# Antibody variants against a DUF4242 domain-containing protein

The target is a DUF4242 domain-containing protein: MAKYLIIHALPAPVPMAQAEAVAKTAKSHSSADAYWVSSWVQLDDKGDVAKILCEWDAKDAAVLKNLLEAMKNAFPNFPVDGPYPMKKVDGESYR

The starting antibody Fv, numbered sequentially along each chain: VH: QVQLVQSGAEVKKPGASVKVSCKASGYTNPFQGMHWVRQAPGQGLEWMGYIVIYNGGTKYNEKFKGKATMTSDTSASTAYMELSSLRSDDTAVYYCARIDFGTLAFAYWGQGTTVTVSS VL: DIVMTQSPSTLSASVGDRVTITCKASQSVSNYLAWYQQKPGKAPKLLISDASTLQSGVPSRFSGSGSGTEFTLTISSLQPDDFATYFCQQYYSYPLTFGQGTKLEIK

Predicted starting complex, target first:
Amino acid sequence: MAKYLIIHALPAPVPMAQAEAVAKTAKSHSSADAYWVSSWVQLDDKGDVAKILCEWDAKDAAVLKNLLEAMKNAFPNFPVDGPYPMKKVDGESYR
Amino acid sequence: QVQLVQSGAEVKKPGASVKVSCKASGYTNPFQGMHWVRQAPGQGLEWMGYIVIYNGGTKYNEKFKGKATMTSDTSASTAYMELSSLRSDDTAVYYCARIDFGTLAFAYWGQGTTVTVSS
Amino acid sequence: DIVMTQSPSTLSASVGDRVTITCKASQSVSNYLAWYQQKPGKAPKLLISDASTLQSGVPSRFSGSGSGTEFTLTISSLQPDDFATYFCQQYYSYPLTFGQGTKLEIK
Repeated sequence: MAKYLIIHALPAPVPMAQAEAVAKTAKSHSSADAYWVSSWVQLDDKGDVAKILCEWDAKDAAVLKNLLEAMKNAFPNFPVDGPYPMKKVDGESYR
Repeated sequence: QVQLVQSGAEVKKPGASVKVSCKASGYTNPFQGMHWVRQAPGQGLEWMGYIVIYNGGTKYNEKFKGKATMTSDTSASTAYMELSSLRSDDTAVYYCARIDFGTLAFAYWGQGTTVTVSS
Repeated sequence: DIVMTQSPSTLSASVGDRVTITCKASQSVSNYLAWYQQKPGKAPKLLISDASTLQSGVPSRFSGSGSGTEFTLTISSLQPDDFATYFCQQYYSYPLTFGQGTKLEIK
């Protein structure tokens, strides 16, 4: 399994409840081949969602791209940037 | 609860156009599309494309580019599909459909609009 | 385009029979496949999503299986209400495509 970043930069901020619908779909379609691990949600000054950075584990980028294409049927207006390969660097390892 | 209500049946002559509507009620989300699906008499289902009601963004099945034009009215929560230069083989039932959250499949369907093209 | 091919095109069976309908994809669609039931004059009704996930309110005699290119819909004990046409549909990639349908006729 390799680690990937997917970025959703929303053209206009939305309430968290609307972003949560996409999150529920992502979790329900996670599998051994492509798995949603966690996300960072960037909020605006009203607490609405502006940007979402999603951490995924997947066999490769192609598997993850295929899942994201299938999810576009539910959310065709949900922007997707990635997947980008990632390597986690822990700041504590440099003490 | 999500409901999709379509406009009534239409009878048209070849060369005319028709505009079908689909009004959505219940929960909506700015990321979702309204999909259009065609079924000719005694035939299977064909996906025609989608429109995002909130911004008018569209995706067409290439087969229907030039035949179908999808538009929307955000304030009315309504999607429209116009079929131009009608031919007898455009005779079909036209459905609107939406995907349920938690699935990727069409859980909600309009009742269908029958368009009949005859001379 | 991903071509979805169903077999058989028509199936005759008796109440109480176990029936199986197959759907083949021209390339892998992973598990992104749905099954619909359609009765004359009505919109399609979603039965199964993600190849095997039964939709709420659908009788447990319906089940789905498969992944990749081959999928089956099974009705374990056919009831009179099950007379309909059945469609598979892939939602792996655009354009979204349906199988040609299987008409289930009750003897």

Every structure and binding outcome described here is predicted by computation rather than measured.

1. What happens on swapping V to W at heavy position 52, where the valine rests against target N77? Result: Predicted affinity is lower, so the starting design remains the incumbent, the best design so far. The mutant cannot be placed on the target with confidence. Tryptophan may be too bulky here, though there are no reliable contacts to confirm it.

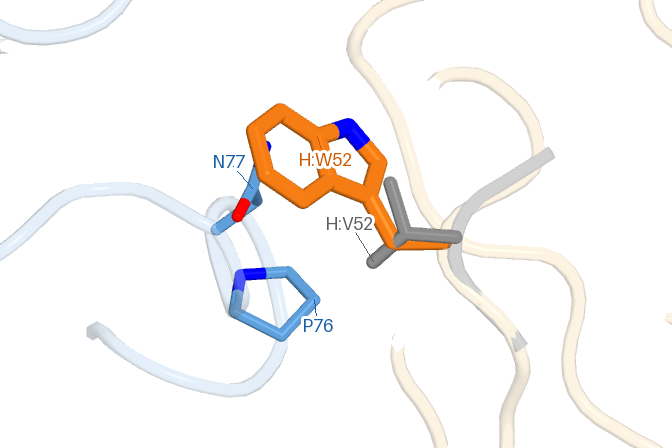
Heavy V to W at position 52, overlaid on the starting pose, with the old side chain gray, the new one orange and target P76 and N77 blue. Throughout, dashed lines are the polar contacts of just the one model drawn; the text counts only contacts that most of the models share.

2. Heavy Y50 lies against target P76, and heavy F101 against target A21 and F75. What comes of swapping Y to L at position 50 together with F to T at position 101? Result: The mutant is a poorer predicted binder, and its position on the target is uncertain. Losing both aromatic rings probably removes useful nonpolar contact, but neither swap can be blamed alone.

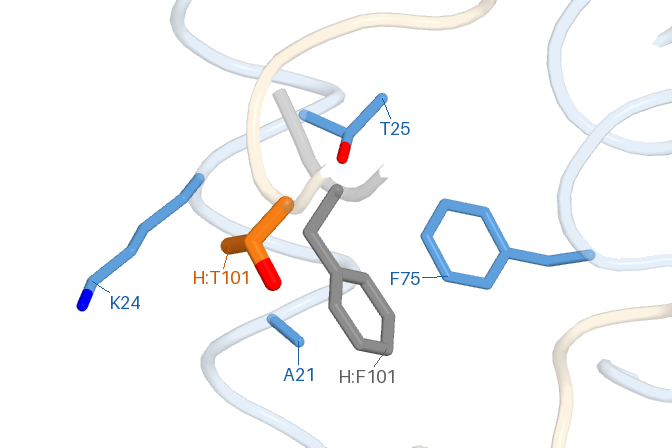
Heavy F to T at position 101, with target A21, K24, T25 and F75.

3. Heavy N29 hydrogen bonds to the backbone of target Q18. How does N to H at position 29 fare? Result: Predicted affinity is lower, and no dependable arrangement of the complex emerges. Histidine can also form hydrogen bonds, but its larger ring may not reproduce the geometry of the asparagine amide.

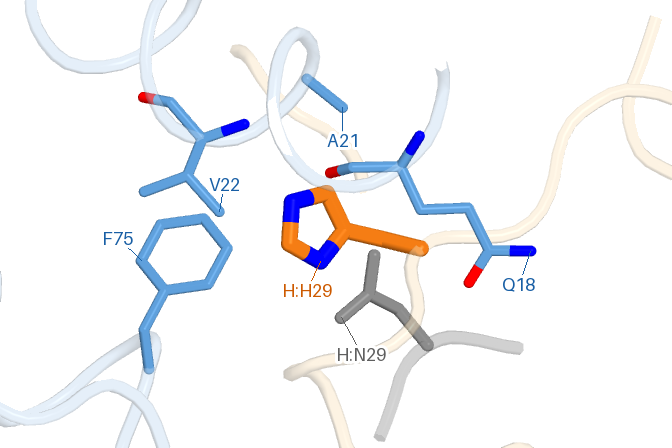
Heavy N to H at position 29, with target Q18, A21, V22 and F75.

4. Light Y92 both touches and hydrogen bonds to N66, in a target helix. What does Y to L at position 92 do? Result: Predicted affinity is much higher, and this mutant becomes the incumbent. Leucine stays against target N66 without the hydrogen bond. Elsewhere, a hydrogen bond to target T25 passes from the backbone of heavy G102 to that of heavy F101. A smaller nonpolar side chain may let the antibody settle better against the helix, and an exposed hydrogen bond is often worth little because water competes for it.

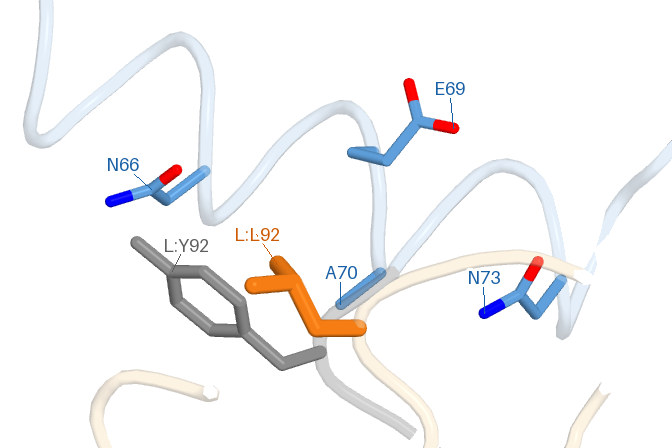
Light Y to L at position 92, with target N66, E69, A70 and N73.

5. What follows from I to F at heavy position 99, where the isoleucine meets target A74? Result: Predicted affinity is about the same, and the incumbent keeps its isoleucine. Phenylalanine reaches target N73 as well as A74. The site seems to accept either hydrophobic side chain, with no evident reward for the added contact.

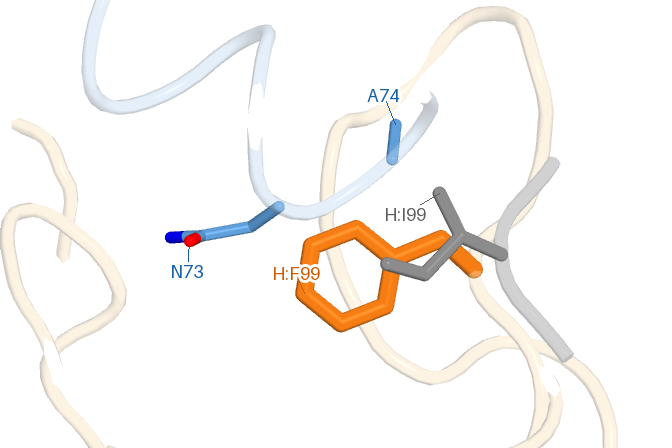
Heavy I to F at position 99, with target N73 and A74.

6. Light Y91 uses its backbone to hydrogen bond with target N73. How does the design respond to Y to R at position 91? Result: It becomes a poorer predicted binder, and the swap is dropped. The backbone bond survives, but heavy L104 loses contact with target A70. The tyrosine ring may help position the neighboring heavy-chain loop in a way that flexible, charged arginine cannot.

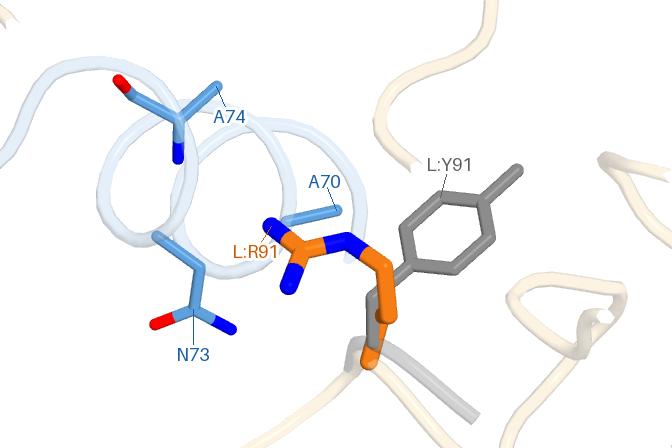
Light Y to R at position 91, with target A70, N73 and A74.

7. Heavy Y54 only grazes target N77, while heavy G102 brushes target T25, S28 and H29. What is the effect of Y to L at position 54 combined with G to D at position 102? Result: Predicted affinity is lower, and neither swap is kept. Heavy L54 makes no consistent target contact, while the backbone of heavy D102 hydrogen bonds to target H29. Light D50 loses its own bond to that histidine, and heavy L104 parts from target T25. Adding a charged side chain in place of glycine may disturb these neighbors, although the swap at position 54 could also contribute.

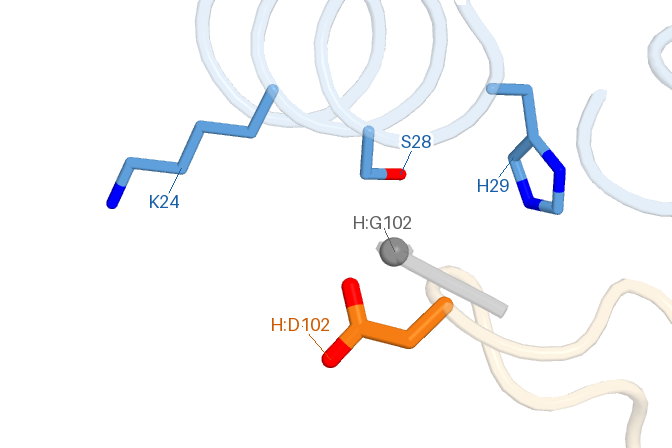
Heavy G to D at position 102, with target K24, S28 and H29.

8. Heavy N55 forms a hydrogen bond with N77, in a target loop. What happens with N to S at position 55? Result: This mutant is a poorer predicted binder than the incumbent. Serine makes only faint contact with target N77, and the hydrogen bond is gone. Although still polar, it is probably too short to bridge the gap.

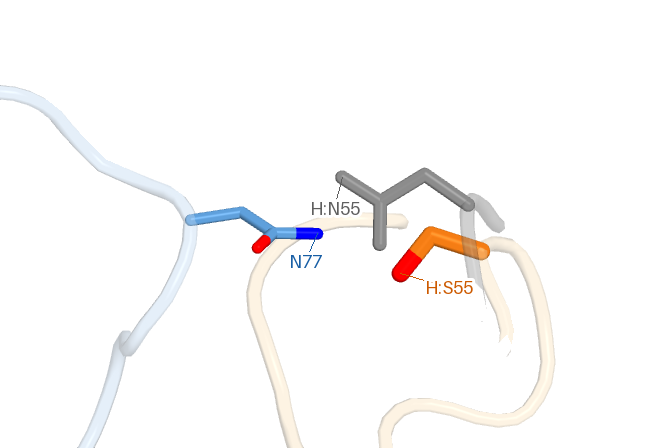
Heavy N to S at position 55, with target N77.

9. Heavy F31 sits among target L10, V14, F75, N77 and F78, and its backbone hydrogen bonds to the backbone of that N77. What does F to H at position 31 bring? Result: Predicted affinity is much lower, and the incumbent stands. The mutant has no reliable placement on the target. The phenylalanine occupies a largely hydrophobic pocket, where a polar histidine would probably give up its bonds to water for little in return.

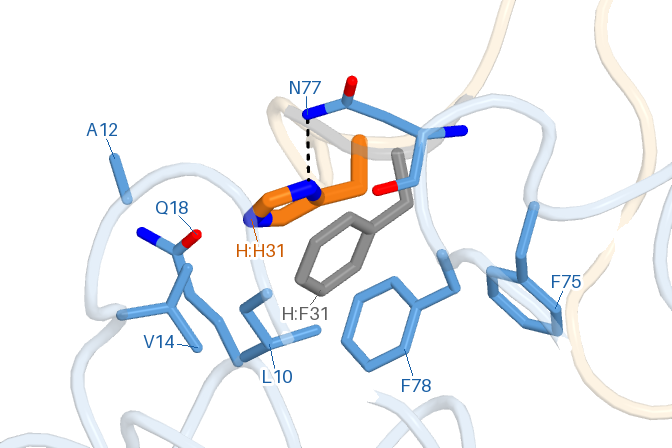
Heavy F to H at position 31, with target L10, A12, V14, Q18, F75, N77 and F78.

10. Light Y94 leans on target N73 and hydrogen bonds to it. How does Y to L at position 94 compare with the incumbent? Result: The mutant is a better predicted binder and takes over as incumbent. Leucine keeps the contact with target N73 and gives up the hydrogen bond. As at light position 92, a compact nonpolar side chain may fit this helix better than tyrosine, though the contacts alone do not explain the gain.

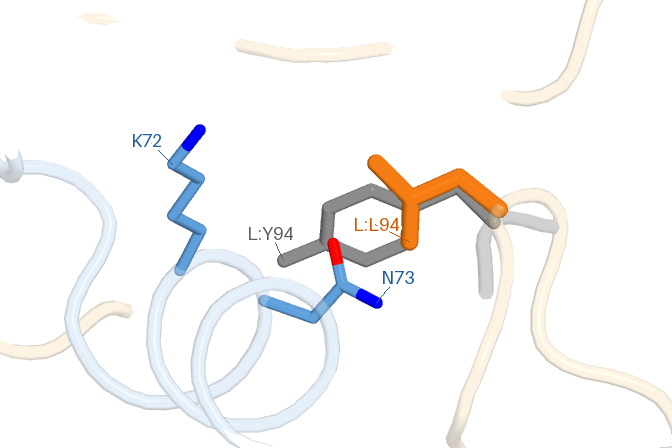
Light Y to L at position 94, with target K72 and N73.

11. Neither heavy G57 nor heavy D100 consistently touches the target. What comes of G to K at position 57 together with D to G at position 100? Result: Predicted affinity is higher, and both swaps pass into the new incumbent. Heavy K57 hydrogen bonds to the backbone of target P76, while heavy G100 still makes no lasting contact. Heavy F101 trades target F75 for E20, and light D50 gains packing against target H29. Lysine's reach may supply a useful bond, and glycine may let its loop adjust, but their contributions cannot be separated.

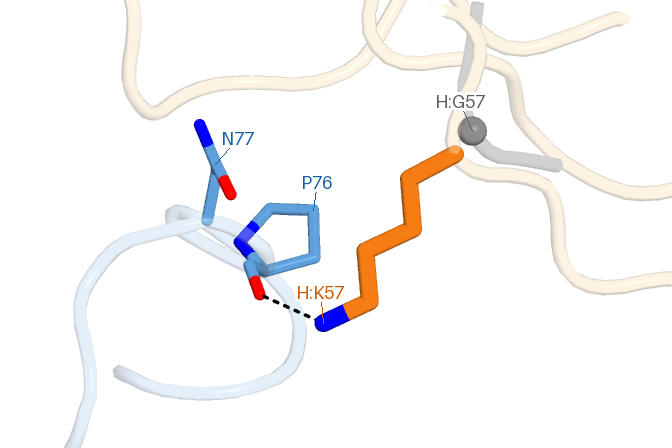
Heavy G to K at position 57, with target P76 and N77.

12. In the incumbent, the backbone of heavy G102 hydrogen bonds to target S28. What does G to W at position 102 do? Result: Predicted affinity is lower, so glycine stays. Tryptophan keeps that bond and lies against target K24. Next door, heavy F101 gains a hydrogen bond from its backbone to target T25 but loses its contacts with target E20 and A21. As in the mutant carrying aspartate here, a new contact comes with losses nearby, suggesting that this loop fits best with no side chain at position 102.

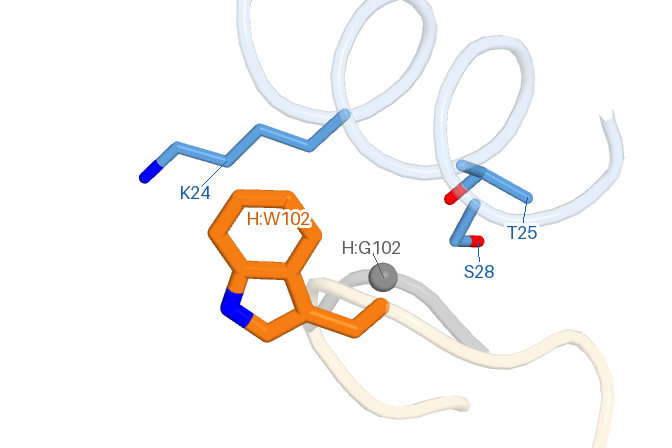
Heavy G to W at position 102, with target K24, T25 and S28.

13. Light Y32 spans target N66, L67 and A70. How does Y to V at position 32 fare? Result: The swap gives a poorer predicted binder and is set aside. Valine touches only target A70, and is probably too short to cover the stretch of helix that the ring does.

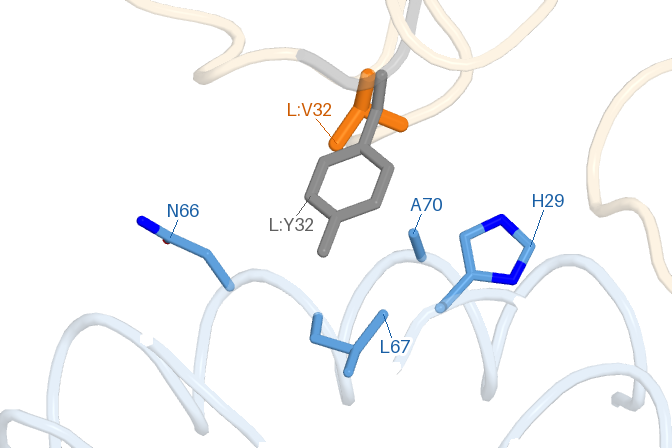
Light Y to V at position 32, with target H29, N66, L67 and A70.

14. Heavy P30 touches target Q18, and its backbone hydrogen bonds to target N77. What follows from P to I at position 30? Result: Predicted affinity is essentially unchanged, and proline is retained. Isoleucine preserves both interactions, reaches target V14 and adds a hydrogen bond from its backbone to target Q18. Heavy N29 and F31 also pick up contacts with target Q18, but heavy F31 loses target V14 and heavy F101 loses target E20. The gains and losses may simply cancel.

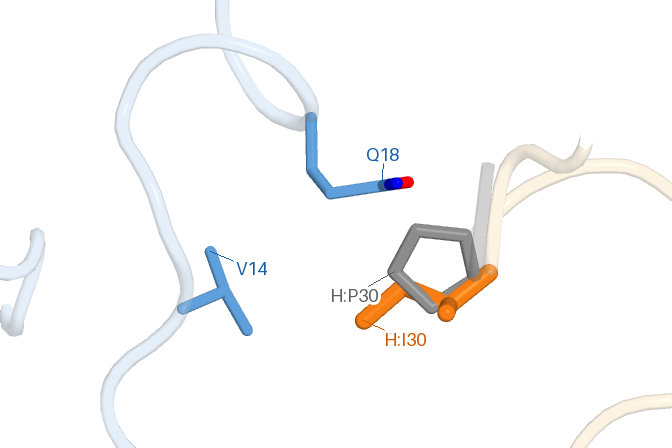
Heavy P to I at position 30, with target V14 and Q18.

15. What happens on swapping Y to F at heavy position 50, where the tyrosine rests against target P76? Result: The mutant and the incumbent are comparable predicted binders, and the incumbent stays. Phenylalanine makes the same contact with target P76, suggesting that the ring does the work and the hydroxyl adds little.

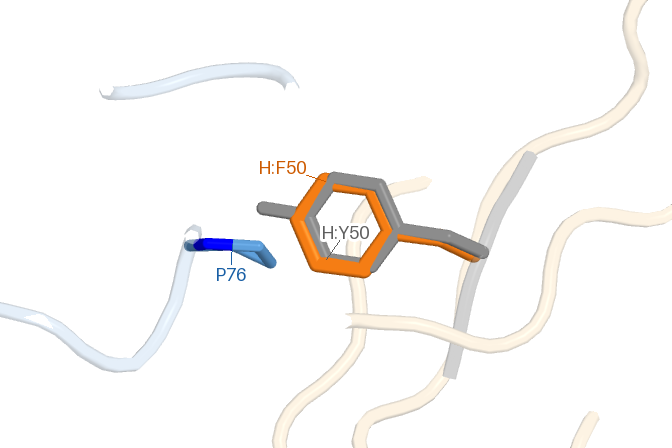
Heavy Y to F at position 50, with target P76.

The best design overall is mutant 11, a much better predicted binder than the start. It carries Y to L at light positions 92 and 94, G to K at heavy position 57, and D to G at heavy position 100.

Its sequence is: VH: QVQLVQSGAEVKKPGASVKVSCKASGYTNPFQGMHWVRQAPGQGLEWMGYIVIYNGKTKYNEKFKGKATMTSDTSASTAYMELSSLRSDDTAVYYCARIGFGTLAFAYWGQGTTVTVSS VL: DIVMTQSPSTLSASVGDRVTITCKASQSVSNYLAWYQQKPGKAPKLLISDASTLQSGVPSRFSGSGSGTEFTLTISSLQPDDFATYFCQQYLSLPLTFGQGTKLEIK

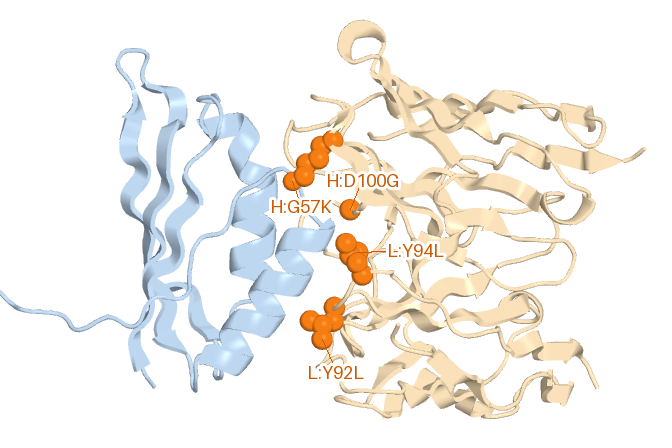
The whole final complex, with the target pale blue, the antibody pale orange and the side chains that differ from the start as orange spheres.

At the target's loops, the predictions favor a hydrophobic ring at heavy position 31, seated among target L10, V14, F75 and F78. Around target P76 and N77, they favor an aromatic ring at heavy position 50, a compact valine at heavy 52 and an asparagine that can hydrogen bond from heavy 55. Heavy K57 reaches the same loop, but is supported only in combination with heavy G100.

Along the target's helices, the predictions favor leucine over tyrosine at light positions 92 and 94, facing target N66, E69 and N73, and the broad ring of light Y32 across target N66, L67 and A70. Hydrophobic heavy I99, F101 and L104 provide further modelled packing, while light D50 hydrogen bonds to target H29 and heavy G102 to target S28. Phenylalanine at heavy 50 or 99 and isoleucine at heavy 30 are tolerated without predicted benefit.

The predictions argue most strongly against a polar ring at heavy position 31. They also disfavor extra bulk at heavy 52 or 102, shorter side chains at heavy 55 or light 32, histidine at heavy 29 and arginine at light 91. Overall, they favor side chains that fit their site and preserve their neighbors' contacts over those that merely add a contact of their own.